Editing a nanobody against a Chloroflexota peptidase A2 protein

The target is a peptidase A2 domain-containing protein from an unclassified Chloroflexota bacterium, possibly just one domain of it.

Target sequence: MISPYSTDYFPAAPTIEVNLGLPYETFRNGLLLAFVDTGADATIVPTRYLVELDAPIDNHKYARSQWGERRMVDIYVLDIGIGDSRILSVETIGDASGEEIVLGRDVLNKLILTLNGPNQFLELRA

The binder is a nanobody with this starting sequence: QVQLVESGGGLVQAEGSLRLSCLVSGDIPSNYTIGWYRQAPGKQREFVARINSYGKIVYADSVRGRFTISKDNSKKTLYLQMGSLQPEDTAVYYCRLLGRGDYWGQGTQVTVSS

Backbone model:
Amino acid sequence: MISPYSTDYFPAAPTIEVNLGLPYETFRNGLLLAFVDTGADATIVPTRYLVELDAPIDNHKYARSQWGERRMVDIYVLDIGIGDSRILSVETIGDASGEEIVLGRDVLNKLILTLNGPNQFLELRA
Amino acid sequence: QVQLVESGGGLVQAEGSLRLSCLVSGDIPSNYTIGWYRQAPGKQREFVARINSYGKIVYADSVRGRFTISKDNSKKTLYLQMGSLQPEDTAVYYCRLLGRGDYWGQGTQVTVSS
Repeated sequence: MISPYSTDYFPAAPTIEVNLGLPYETFRNGLLLAFVDTGADATIVPTRYLVELDAPIDNHKYARSQWGERRMVDIYVLDIGIGDSRILSVETIGDASGEEIVLGRDVLNKLILTLNGPNQFLELRA
Repeated sequence: QVQLVESGGGLVQAEGSLRLSCLVSGDIPSNYTIGWYRQAPGKQREFVARINSYGKIVYADSVRGRFTISKDNSKKTLYLQMGSLQPEDTAVYYCRLLGRGDYWGQGTQVTVSS
């Protein structure tokens, strides 16, 4: 599967289309653009998508910012569809202020991805 | 802790109706989604219908118009009214609550004969 970088950003960003859904449900919503971020520990989902999915809060956890600040974050358990893969029961962080889905290492470490910066695409291998 | 107990399953002829109940007990979170899922022999468990703590209802396309989900908060009971039943509706039906954990009942068998 080939996914072009997003040129809506400078420099262009590696992105991939995903489905989000509750565990044990078929994906209902259309494909959403997600940013590939190997620097992120966890996958982050804007709360507007969580509301659309009727995803309840699963848990509250402390998370640290880059400045060492601890804050309580809400955890939402989702399945994530990427290409032909379904990644089960991902503990995602809800983000009330952001607009972008960020795929962190909790998801990325389950995939074989090649980032081709010179040609501005990524490749997902099964 | 949440416990879910289904009842109301049985054998029914095609085009018939059946009402399932799910009694919910324990420490129910204020933010949750509760619903019905089913599993036919040799198939994966599939979504049927759900209602969240705010009253928003969602149905699977295969049951829309034939099934009605409802809840009675005073009785802590979830219902599924199933109408126009067909043999393909034959499955074990599970009640599930998602919210501060993922809780399932033991299931109740529904068999639709032609």

The site consists mostly of two loop stretches of the target, Leu22 to Glu25 and Asp54 to Ile57, bordered by helical Glu52 and Leu53 and the strand residues Asp58 and Val77. Numbering runs sequentially along each chain, without an antibody scheme. All structures and effects on binding here are computed, not measured. Each variant is compared with the reference, the leading design at that point.

1. What does Val58Tyr do in the binder's CDR2? The variant is predicted to bind far worse and is set aside. Val58 only grazes the target's Arg28 and Asp54, and with tyrosine the complex cannot be placed reliably. A rigid aromatic ring may be hard to fit at this edge of the interface.

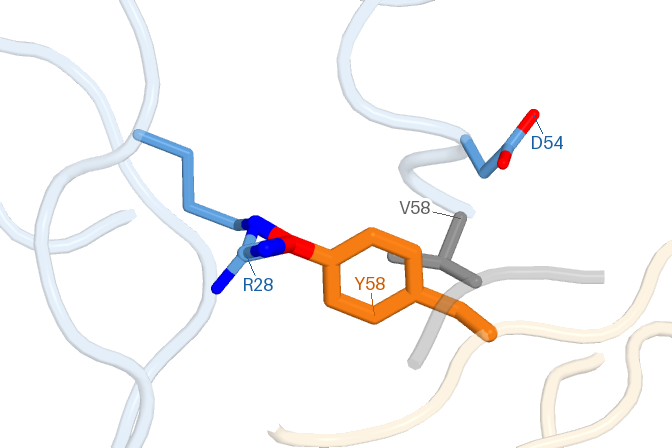
Val58Tyr beside the target's Arg28 and Asp54, with the old side chain gray, the new one orange and target residues blue. Each close-up shows one of several predicted models, with close polar atoms joined by dashes; some don't hold up in repeat predictions, and the text doesn't count them.

2. How does Gly99Asn fare in CDR3? It comes out far behind in the prediction, so glycine stays. Gly99 lies at the fringe of the target's Pro56 and Ile57, while the variant has no dependable binding geometry. The loop may need glycine's small size or backbone freedom here.

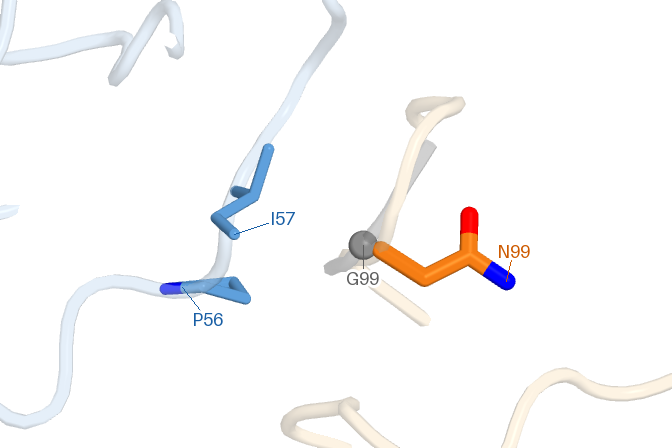
Gly99Asn near the target's Pro56 and Ile57.

3. What follows from Asn31Asp in CDR1? This edit is predicted to improve binding, and the variant becomes the reference. Both side chains rest against the target's Pro56 and hydrogen-bond to the backbone of Ile57. Aspartate keeps the shape and adds a negative charge, but the unchanged contacts do not explain the gain.

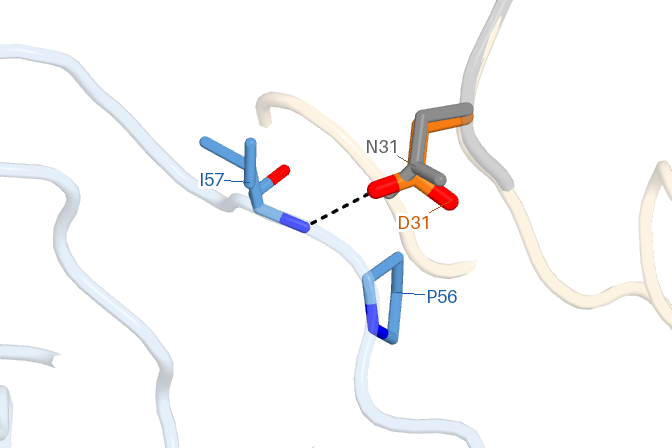
Asn31Asp with the target's Pro56 and Ile57.

4. What about Asp31Arg at the same position? The variant is predicted to bind far more weakly, and Asp31 is kept. No reliable arrangement replaces the one in which aspartate meets the target's Pro56 and Ile57. Arginine is much longer and cannot accept a hydrogen bond through its side chain, so it plausibly suits this close backbone contact poorly.

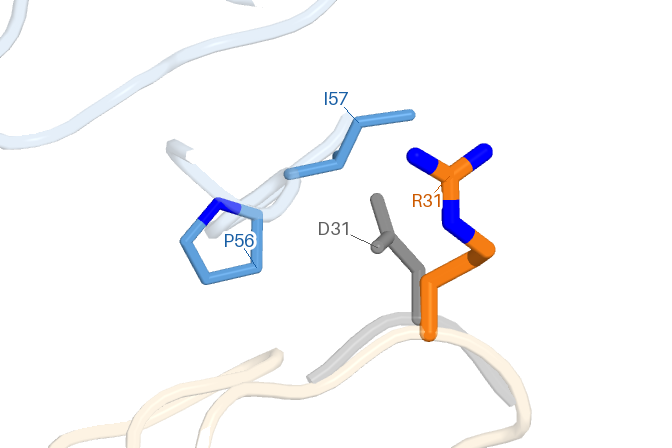
Asp31Arg overlaid on the reference's pose, with the target's Pro56 and Ile57.

5. What happens with Gly99Asp in CDR3? It is predicted to destabilize the complex greatly and is dropped. Glycine's light contact with the target's Pro56 and Ile57 gives way to an uncertain placement. Since neutral asparagine fares similarly, the likelier problem is the loss of glycine, not the charge.

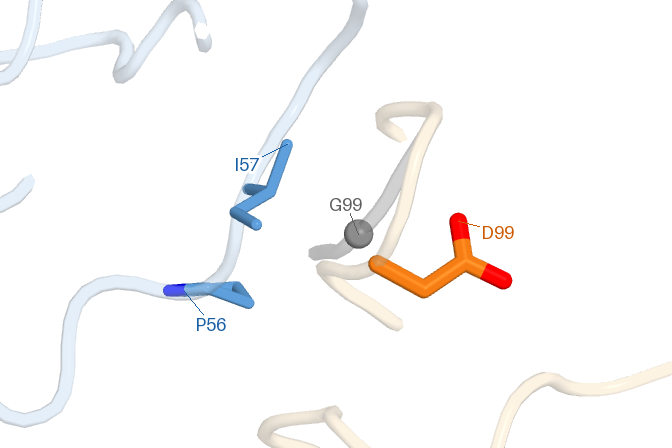
Gly99Asp near the target's Pro56 and Ile57.

6. Where does Arg96Gly leave the design? Far behind in the prediction, so Arg96 remains. This CDR3 arginine hydrogen-bonds to the backbone of the target's Pro23, and without it no trustworthy complex emerges. Glycine probably gives up an anchor and may also loosen the base of the loop.

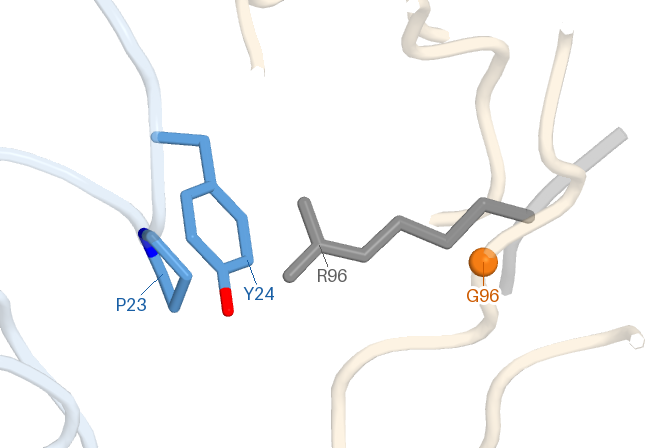
Arg96Gly beside the target's Pro23 and Tyr24.

7. What does Leu98Met bring to CDR3? The variant is predicted to bind more tightly and takes over as the reference. Methionine lies against the target's Pro56, as leucine does. Elsewhere, the binder's Thr33 gains a hydrogen bond to the backbone of the target's Asp54, and its Lys56 gains one to the backbone of Glu52. The flexible, unbranched side chain may let the surfaces settle together.

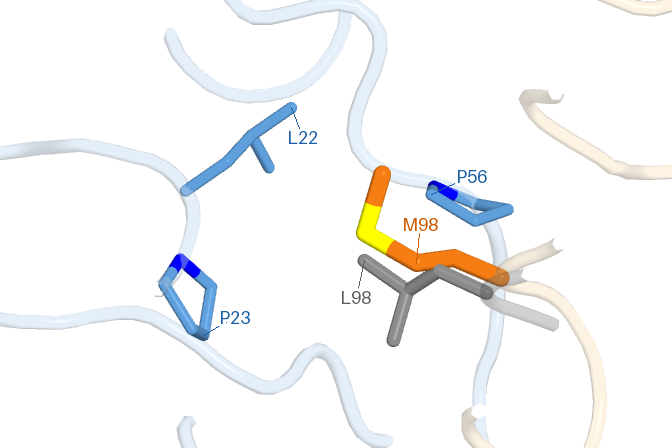
Leu98Met among the target's Leu22, Pro23 and Pro56.

8. How does Tyr32Asp affect CDR1? It is predicted to impair binding severely and is not kept. Tyr32 only brushes the target's Pro56, yet the aspartate variant cannot be positioned with confidence. So slight a contact hardly explains this, and the ring may instead support the binder's own loops.

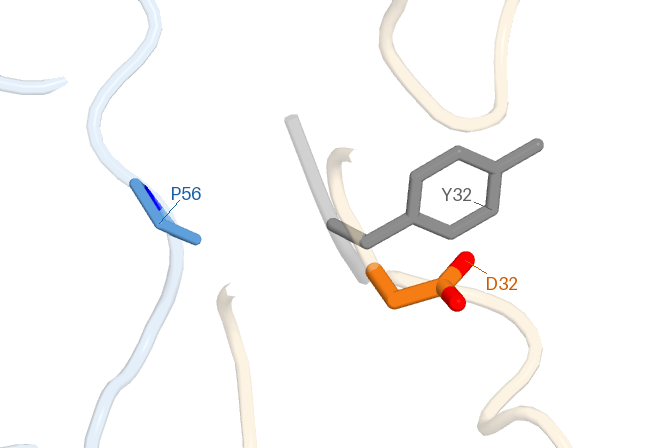
Tyr32Asp near the target's Pro56.

9. And Tyr32Phe? This variant is predicted to bind worse, though the drop is smaller than with aspartate, and Tyr32 stays. Phenylalanine keeps the same glancing contact with the target's Pro56. The two variants suggest that both ring and hydroxyl matter, although no target contact accounts for the hydroxyl's role.

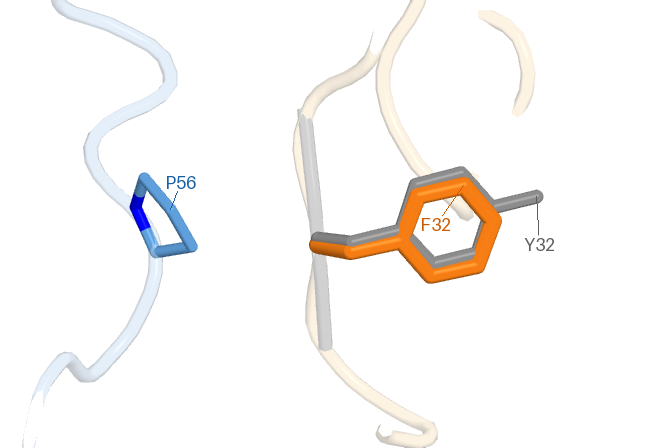
Tyr32Phe near the target's Pro56.

10. What comes of Asp31Asn, now that Met98 is present? The reversal comes out behind in the prediction, so Asp31 is retained. The contacts with the target's Pro56 and the Ile57 backbone persist, and the binder's Arg45 even gains contact with the target's Tyr24. The contacts again offer no explanation, but the predicted preference for aspartate holds in both backgrounds.

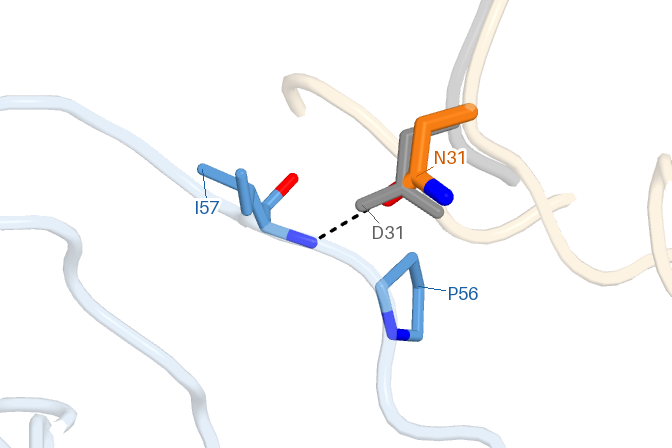
Asp31Asn with the target's Pro56 and Ile57.

11. What is the effect of Asn52Ile in CDR2? The variant is predicted to bind far worse and is discarded. Asn52 sits against the target's Asp54 and hydrogen-bonds to it, whereas isoleucine leaves the binding geometry unresolved. A branched hydrocarbon is probably a poor neighbour for that carboxylate.

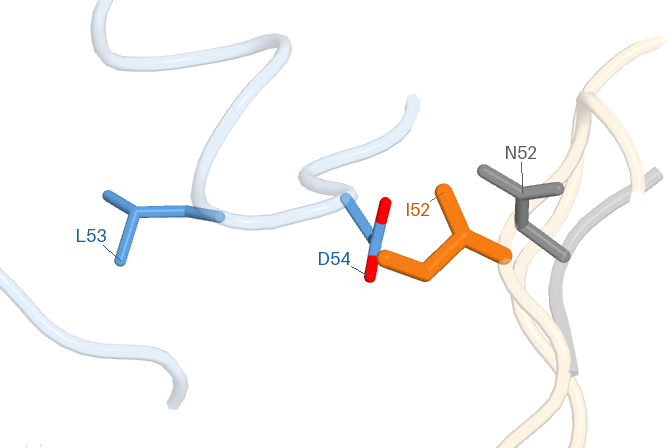
Asn52Ile overlaid on the reference's pose, with the target's Leu53 and Asp54.

12. How does the complex respond to Gly101Asn in CDR3? The edit is predicted to destabilize it greatly, and glycine is kept. The backbone of Gly101 hydrogen-bonds to the target's Asp58, which asparagine merely skims. The binder also loses Met98's contact with the target's Pro56 and the main-chain hydrogen bond from Arg100 to Ile57. Adding a side chain appears to displace this whole stretch of loop.

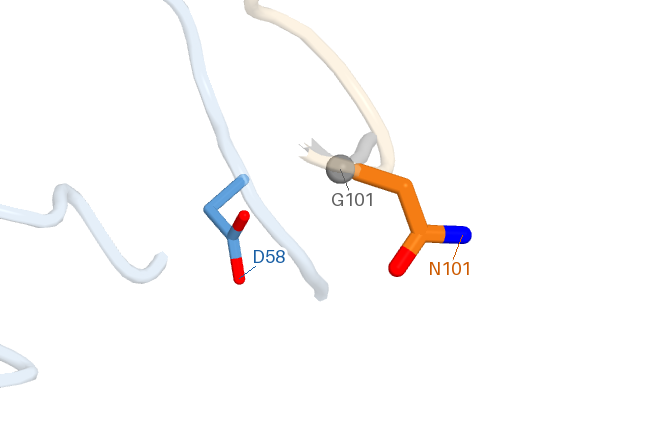
Gly101Asn beside the target's Asp58.

13. What does Asn52Asp do in CDR2? It is predicted to weaken binding sharply, so Asn52 stays. The hydrogen bond to the target's Asp54 gives way to a complex with no reliable placement. Like isoleucine, aspartate lacks a side-chain donor, and it would also set one negative charge against another.

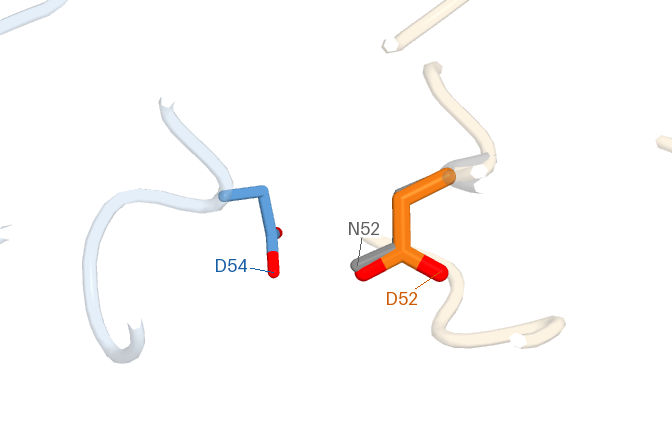
Asn52Asp overlaid on the reference's pose, with the target's Asp54.

14. How does Thr33Pro fare in CDR1? The variant comes out far behind in the prediction and is set aside. Thr33 touches the target's Pro56 and hydrogen-bonds to the Asp54 backbone, while proline yields no credible arrangement. Its constrained backbone and missing amide hydrogen may distort the binder here.

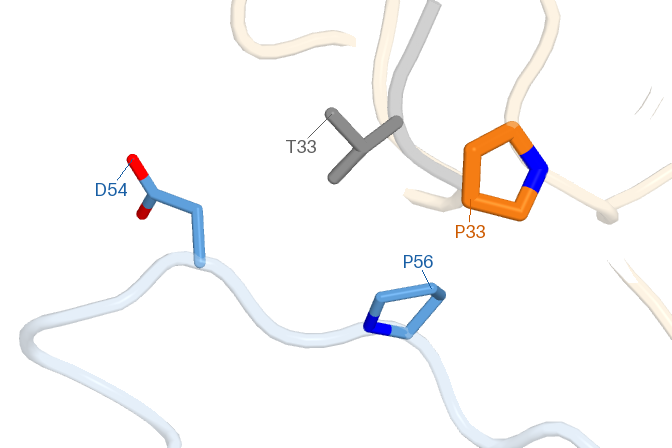
Thr33Pro beside the target's Asp54 and Pro56.

15. What about Thr33Phe? It is predicted to bind better and becomes the reference. The ring gives up threonine's hydrogen bond but lies against the target's Leu22 as well as Pro56, and the binder's Met98 now also reaches the target's Pro23 and Val77. In exchange, the binder's Arg50 loses contact with Leu22, and its Asn52 and Lys56 lose their hydrogen bonds to Asp54 and the Glu52 backbone, respectively. Fuller coverage of this nonpolar patch seems to outweigh those losses.

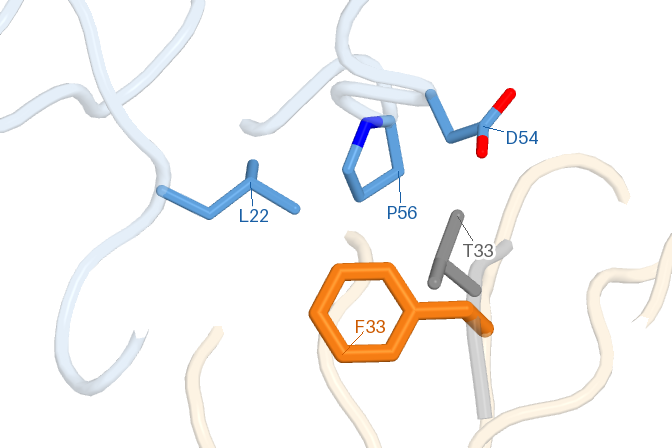
Thr33Phe among the target's Leu22, Asp54 and Pro56.

16. What follows from Met98Tyr in CDR3? The edit is predicted to impair binding heavily, and Met98 is kept. Methionine nestles among the target's Pro23, Pro56 and Val77, but with tyrosine the partners have no convincing fit. A space that takes leucine or methionine may be too tight for a rigid ring, especially with the binder's Phe33 nearby.

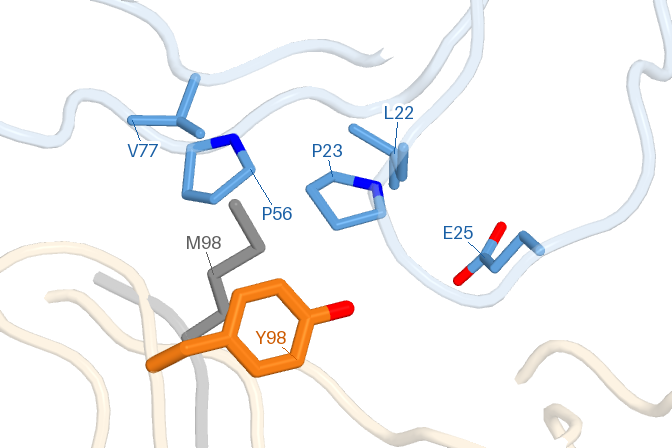
Met98Tyr with the target's Leu22, Pro23, Glu25, Pro56 and Val77.

17. What does Val58Lys do in CDR2? Predicted binding is essentially unchanged, so the reference keeps Val58. Valine grazes the target's Asp54, and lysine instead grazes Glu25 without forming a salt bridge. This peripheral position seems to tolerate a flexible chain more readily than tyrosine's ring.

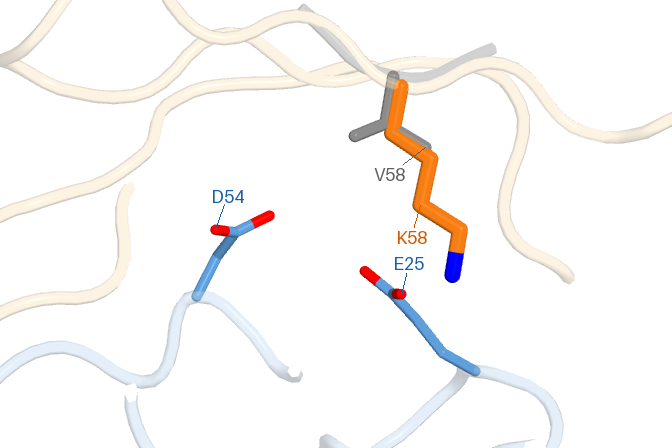
Val58Lys near the target's Glu25 and Asp54.

The best design overall carries Asn31Asp, Leu98Met and Thr33Phe. It is predicted to bind far better than the starting nanobody, and its interface is modelled with confidence.

Final sequence: QVQLVESGGGLVQAEGSLRLSCLVSGDIPSDYFIGWYRQAPGKQREFVARINSYGKIVYADSVRGRFTISKDNSKKTLYLQMGSLQPEDTAVYYCRLMGRGDYWGQGTQVTVSS

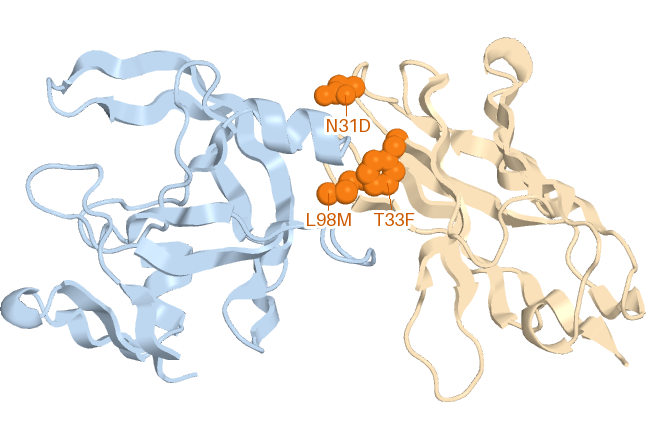
The final complex, with the target pale blue, the binder pale orange and the side chains that differ from the start as orange spheres.

What does this target want from a binder? The predictions favor nonpolar cover over its Leu22, Pro23, Pro56 and Val77, supplied by an aromatic ring at binder position 33 and a flexible methionine at 98. They also favor keeping the hydrogen bonds to its backbone, with the binder's Asp31 and the main chain of Arg100 meeting Ile57, and Arg96 meeting Pro23. The backbone of the binder's Gly101 adds a bond to the target's Asp58.

Around that patch, the binder's Arg50 forms salt bridges with the target's Glu25 and Asp54, and its Lys56 pairs with Asp54. The framework's Tyr37, Arg45 and Trp104 lie against the target's Tyr24, while Tyr37 and Phe47 meet Glu25. These positions are never edited, so their importance is inferred from the modelled contacts alone.

Within the binder, the predictions favor keeping Tyr32, Asn52 and the glycines at 99 and 101. They argue against arginine at 31, proline at 33, isoleucine or aspartate at 52, glycine at 96, and tyrosine at 58 or 98. Even a residue that hardly meets the target can be costly to replace in these predictions.